Mutating a minibinder against ribosomal protein bS6

The site on small ribosomal subunit protein bS6 from Phycisphaerae posed a mixed chemical problem. Nonpolar and aromatic side chains lay among charged ones across strands, loops and a helix, so a binder had to cover greasy surface without stranding polar groups. The starting minibinder had 72 residues and met the site mainly with its first helix. All structures and binding effects here came from prediction, not measurement.

Target: MTETATMNTYEGMFLFPQVASSDLKAAQEHVEYLIGRGEGEIISLAKWDERRLAYEIKGNRRGLYFLTYFRSTGEGAIEIERQVNLSEHLLRAMILKADLVPEDVIAAADAREQLAQEIVERAAAEETEAVASTISSREDFDAQQAELAKAQRAQQDELDAKAAAEEKAEEAAEAAERGSTDD

Starting binder: GLTPEEYLKLRLIRFQAASILDNLDLSEEEKKEIYQRAHDRMMENLEEYRKNGFEKIDVKKIVNEVVKEYFS

The two are predicted to dock like this:
């Protein structure tokens, strides 16, 4: 008798409203959270470019697409689909078996390093824009320095919380804590 | 064959096609067949897409043409 359930490879396509592009890290973390609900192991993840939708969805004419390949049991994939259908953050998602997708395609689909760099670049651009858009007194400058310090601390706290959550998740089934919950 | 990058671009377009089909009052068998025909249509035009860019594919037009043909 074996406790090992059959692992399959799945393709997940996740569509967010365009406004989610203002916080790509949160969007990525939501995708990771959903897959984690079914104990899925992410093999690759990429943000595909923002694209005009074939039709308007909930007032959105453009969307932010994520593509991920992950492994999970069939039961895990069913739970992920259930959580996807309950999500208030997504416009649409599709999870399909990836039995026939070549491994070189799956490897080429992994752009997590590029996504991490894009998140950093957008955060930097937002800081520059915030400073420039303030036709401001010295008080505004001090407030922005405080916000930057707060953001940097929050980022460090999130990293620390992720490490703790990973350790905690291994110990208990009841705690599905993610770094995004600390936001 | 398709390169991995081309495969991935077409997967996004296929996802959009599936979304259009879900908005039509079709059985699962009908959607599956129309989806496959739309895919085949895109493969027939692969060289055009390589030249002009995959982002220029008119997914709505392709799906509508296949739907009309399927029910004609």
């Amino acid at each position: 008798m074996t406790e090992t359930a059959t692992m399959n490879t799945y393709e997940g396509m996740f569509l967010f409203p365009q406004v989610a592009s203002s916080d790509l890290k949160a969007a990525q973390e939501h995708v990771e959270y959903l897959i984690g609900r079914g104990e899925g192991e992410i093999i690759s993840l990429a943000k595909w470019d923002e694209r005009r939708l074939a039709y308007e969805i909930k007032g959105n004419r453009r969307g932010l697409y994520f593509l991920t390949y992950f492994r999970s049991t069939g039961e895990g994939a069913i739970e992920i689909e259930r959580q996807v259908n309950l999500s208030e953050h997504l416009l649409r998602a599709m999870i399909l078996k990836a039995d026939l997708v070549p491994e070189d395609v799956i490897a080429a689909a992994d752009a997590r390093e590029q996504l991490a760099q894009e998140i950093v670049e957008r955060a930097a651009a937002e800081e520059t824009e915030a400073v420039a858009s303030t036709i401001s007194s010295r008080e505004d400058f001090d407030a922005q320095q405080a916000e930057l310090a707060k953001a940097q601390r929050a980022q460090q706290d999130e990293l620390d919380a992720k490490a703790a959550a990973e350790e905690k998740a291994e110990e208990a089934a009841e705690a599905a804590e993610r770094g995004s919950t600390d936001d | 064959g398709l390169t991995p990058e081309e495969y991935l671009k077409l997967r996004l377009i296929r996802f959009q096609a599936a979304s259009i089909l879900d908005n039509l009052d079709l059985s699962e068998e009908e959607k599956k067949e129309i989806y496959q025909r739309a895919h085949d249509r895109m493969m027939e035009n692969l060289e055009e897409y390589r030249k002009n860019g995959f982002e220029k594919i008119d997914v709505k037009k392709i799906v509508n043409e296949v739907v009309k043909e399927y029910f004609s």

Mutant 1. L12Y/D22Q replaced a leucine packed against target W48, R51 and Y65, and an aspartate salt-bridged to target R92. Predicted binding was impaired. No reliable pose emerged. Crowding by tyrosine or loss of the charge pair could have been responsible.

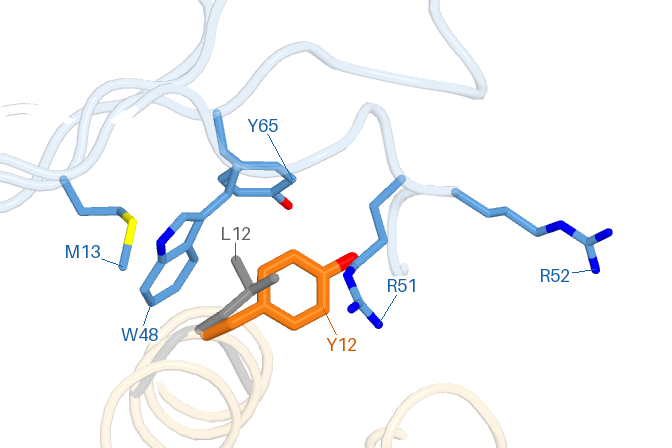
L12Y overlaid on the earlier pose near target W48, R51 and Y65, with the old side chain gray, the new one orange and target residues blue. These views use one predicted model apiece and draw its polar contacts as dashes; some don't hold up in repeat predictions, and the text doesn't count them.

Mutant 2. I20V shortened a side chain resting on target A54 and Y55. In silico, affinity was about unchanged. Valine only grazed those residues, suggesting that this packing contributed little. The starting design remained the running best.

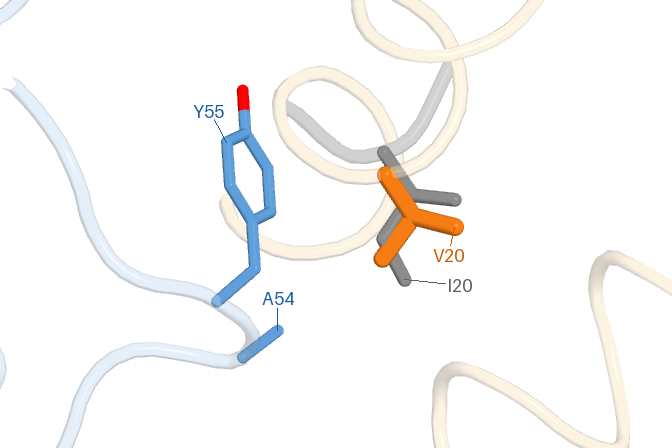
I20V beside target A54 and Y55, with the old binder overlaid on the new pose.

Mutant 3. S19D/K60L changed a serine that skimmed target Y55 and R92, and a third-helix lysine that packed on target A54 and hydrogen-bonded to its backbone. The pair helped predicted binding and became the running best. D19 packed on Y55 and R92, hydrogen-bonding to the tyrosine and taking over the arginine salt bridge from binder D22. L60 scarcely reached A54. The carboxylate plausibly drove the gain, although neither mutation was tested alone.

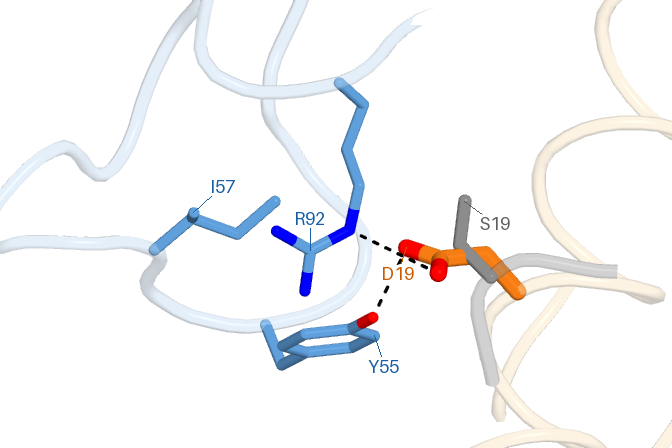
S19D with target Y55, I57 and R92.

Mutant 4. K9E reversed the charge of a first-helix residue with no persistent target contact. The model put affinity far higher than before, and this became the running best. The pose shifted, with E9 hydrogen-bonded to target W48 and salt-bridged to target R51. An acid likely suited this arginine-bearing loop much better than another positive charge.

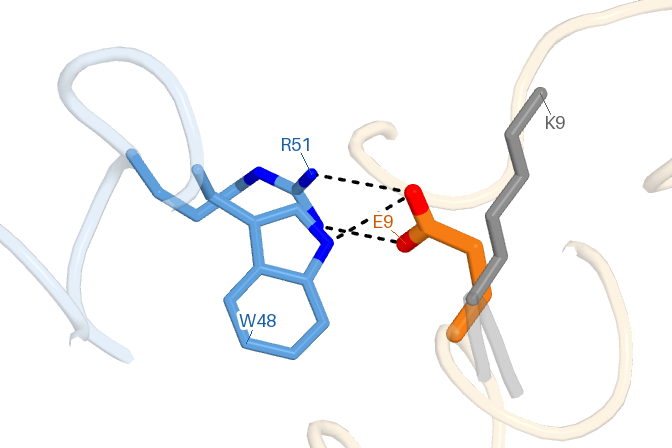
K9E with target W48 and R51.

Mutant 5. L12F enlarged the leucine lying among target M13, W48, R51 and Y65. Computed affinity was far lower than that of the running best. In a shifted pose, F12 no longer packed on W48, and binder E9 lost its hydrogen bond there. The rigid ring apparently fitted this pocket poorly.

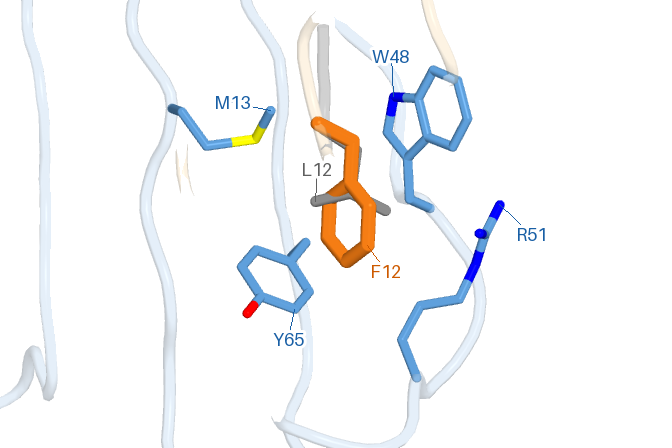
L12F among target M13, W48, R51 and Y65.

Mutant 6. Q16E/D19T altered a glutamine that packed on target A54 and hydrogen-bonded to target Y65, and the aspartate engaging target Y55 and R92. This was a much worse predicted binder than the running best. E16 kept its hydrogen bond but left A54. T19 retained packing without the hydrogen bond or salt bridge, and the pose moved. Binder D22 paired with R92 again, seemingly too little to compensate for the combined changes.

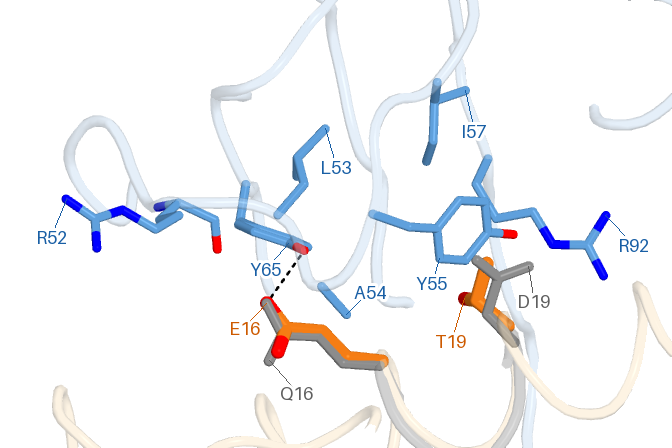
Q16E/D19T near target A54, Y55, Y65 and R92.

Mutant 7. L8Q/I20Q put amides in place of a leucine packed on target V105, A108 and A109 and an isoleucine against target Y55. Modelled binding was severely impaired. The complex had no dependable pose. A polar group probably suited the nonpolar target helix badly, but I20Q may also have contributed.

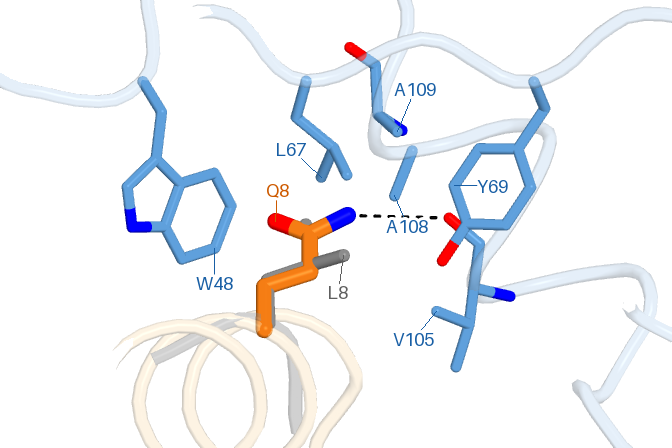
L8Q near target W48, V105, A108 and A109.

Mutant 8. E9Q/E55S removed the acid bonded to target W48 and R51, along with a binder loop glutamate packed on R51. In silico, affinity fell sharply. Q9 only brushed W48, S55 made no lasting contact, and binder L12 slipped off target R51 and Y65. Losing both negative charges near the arginine likely loosened this side of the interface.

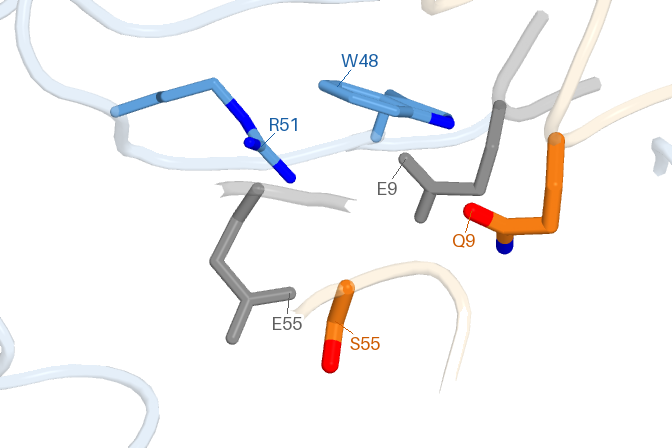
E9Q/E55S with target W48 and R51.

Mutant 9. E5K/L12S changed a glutamate just reaching target A108 and the leucine packed on target M13, W48, R51 and Y65. The pair hurt predicted binding badly. No trustworthy pose was found. Small, polar serine presumably left the pocket unfilled, though the charge reversal could not be excluded as a cause.

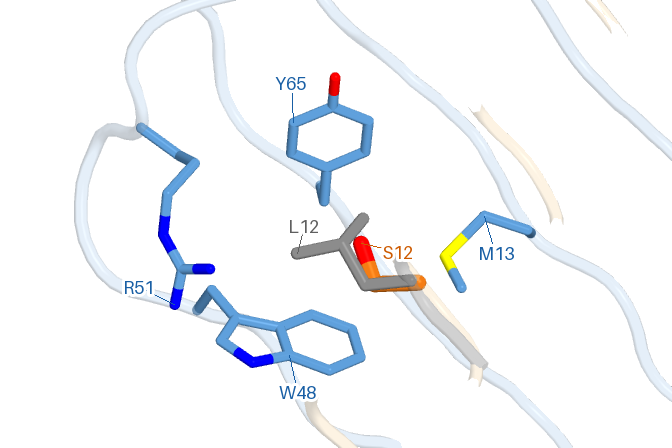
L12S overlaid on the earlier pose among target M13, W48, R51 and Y65.

Mutant 10. N23H replaced an asparagine hydrogen-bonded to target Y55. The model left affinity far lower than before. H23 bonded to target R92 instead, and the shifted pose separated binder Y7 from target P102 and binder F15 from target L15. Accommodating the ring may have disturbed packing farther along the helix.

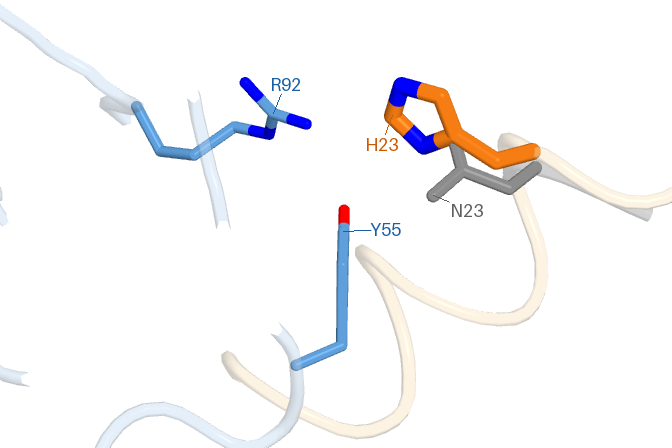
N23H with target Y55 and R92.

Mutant 11. E55Q neutralized the binder loop glutamate lying against target R51. Expected affinity was well below that of the running best, a large drop. Q55 hardly met R51, the pose shifted, and binder E9 lost its hydrogen bond to target W48. Since the two side chains were similar in size, charge probably mattered, even though E55 had shown no salt bridge.

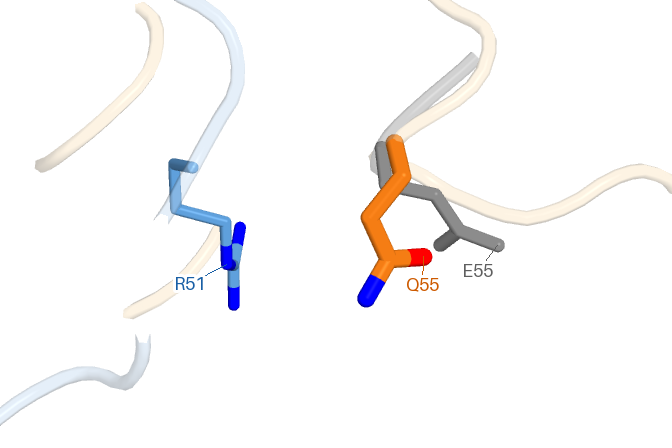
E55Q beside target R51, with the old binder overlaid on the new pose.

Mutant 12. E9Q/R11K changed the glutamate held by target W48 and R51 and the arginine salt-bridged to target E11. The result was a far worse predicted binder. K11 preserved its salt bridge, whereas Q9 made only a hydrogen bond to R51. In the shifted pose, binder F15 also left target L15 and A93. Loss of the acid was a plausible cause, but was not isolated.

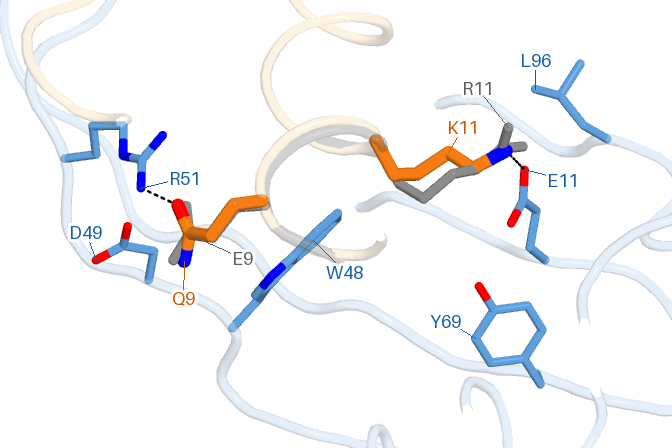
E9Q/R11K near target E11, W48 and R51.

Mutant 13. L12I/E55I replaced the leucine contacting target M13, W48, R51 and Y65 and the loop glutamate against R51. Computed binding was greatly impaired. The pose changed, I12 reached only M13 and W48, and I55 had no stable contact. Branching near the backbone at position 12, the lost charge, or both could have accounted for it.

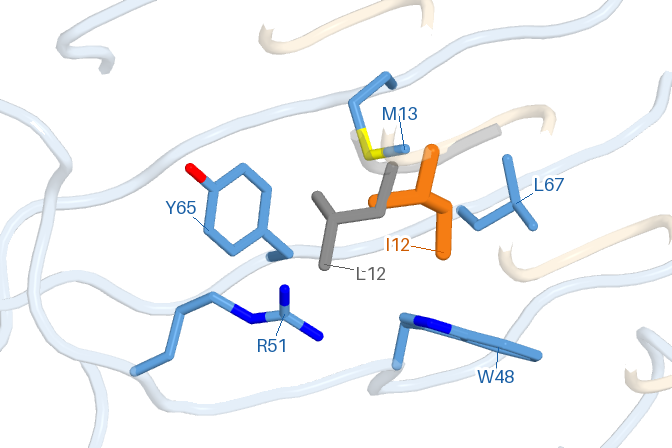
L12I among target M13, W48, R51 and Y65.

Mutant 14. R14F exchanged an arginine in marginal contact with target L96 for an aromatic residue. In silico, affinity dropped steeply. F14 found no consistent partner, and binder E9 lost its hydrogen bond to target W48. The local contacts did not explain so large an effect.

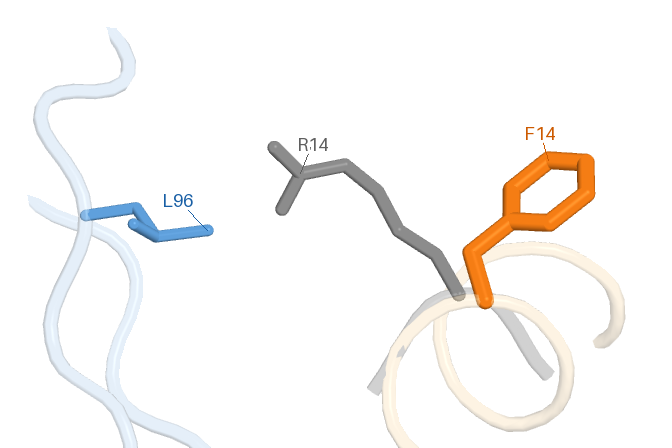
R14F near target L96.

Mutant 15. A18T enlarged an alanine packed on target M94. It helped predicted binding and became the running best. T18 packed on the same methionine. A snugger fit was possible, but no new partner accounted for the gain.

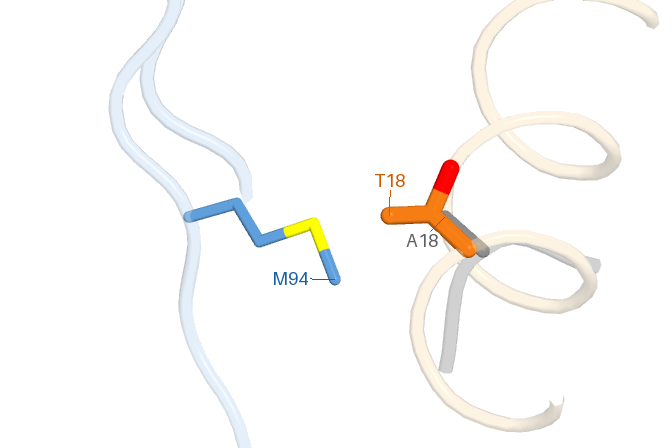
A18T against target M94.

Mutant 16. N23S shortened the asparagine hydrogen-bonded to target Y55. The model left affinity about where it was, and the running best stood. S23 had no sustained target contact. That hydrogen bond therefore seemed dispensable, pointing to histidine itself as the trouble in N23H.

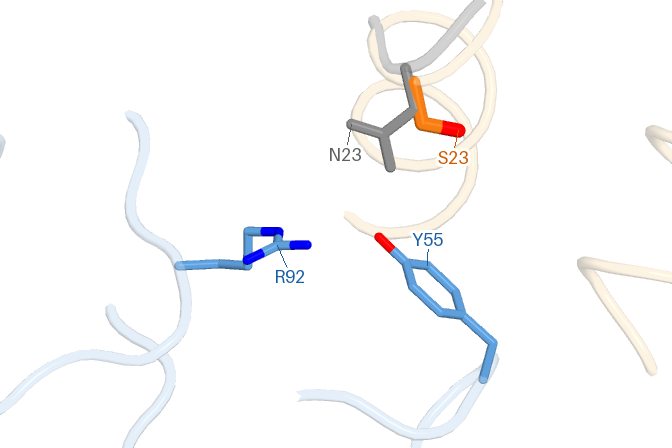
N23S near target Y55 and R92.

The best design overall was mutant 15, carrying K9E/A18T/S19D/K60L. It had a confidently modelled interface and far better predicted binding than the start.

Final binder: GLTPEEYLELRLIRFQATDILDNLDLSEEEKKEIYQRAHDRMMENLEEYRKNGFEKIDVLKIVNEVVKEYFS

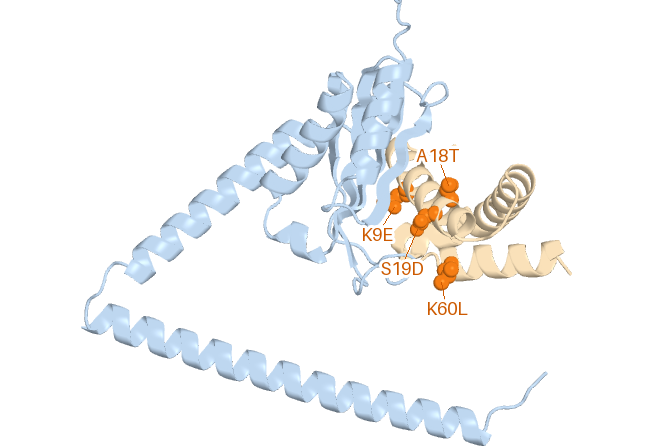
The final complex, with the target pale blue, the binder pale orange and side chains that differ from the start as orange spheres.

The predictions favored a helix with a nonpolar contact strip flanked by matched charges. Binder L12 fitted among target M13, W48, R51 and Y65, and every mutant replacing it fared worse, although only phenylalanine was tested alone. Binder P4, Y7 and L8 covered the target surface around V105, while binder F15 lay across the strands near target M13 and M94. Of these four, only L8 was mutated, and never alone. Threonine was preferred to alanine at binder position 18.

Acids were favored at binder positions 9 and 55, facing target R51, and probably at 19, facing target Y55 and R92. Binder R11 paired with target E11, and binder Q16 hydrogen-bonded to target Y65. Smaller side chains, valine at 20 and serine at 23, were tolerated. The predictions argued against neutralizing the acids near target R51, against the rings tried at binder positions 12, 14 and 23, and, less certainly, against polar residues at 8 and 12.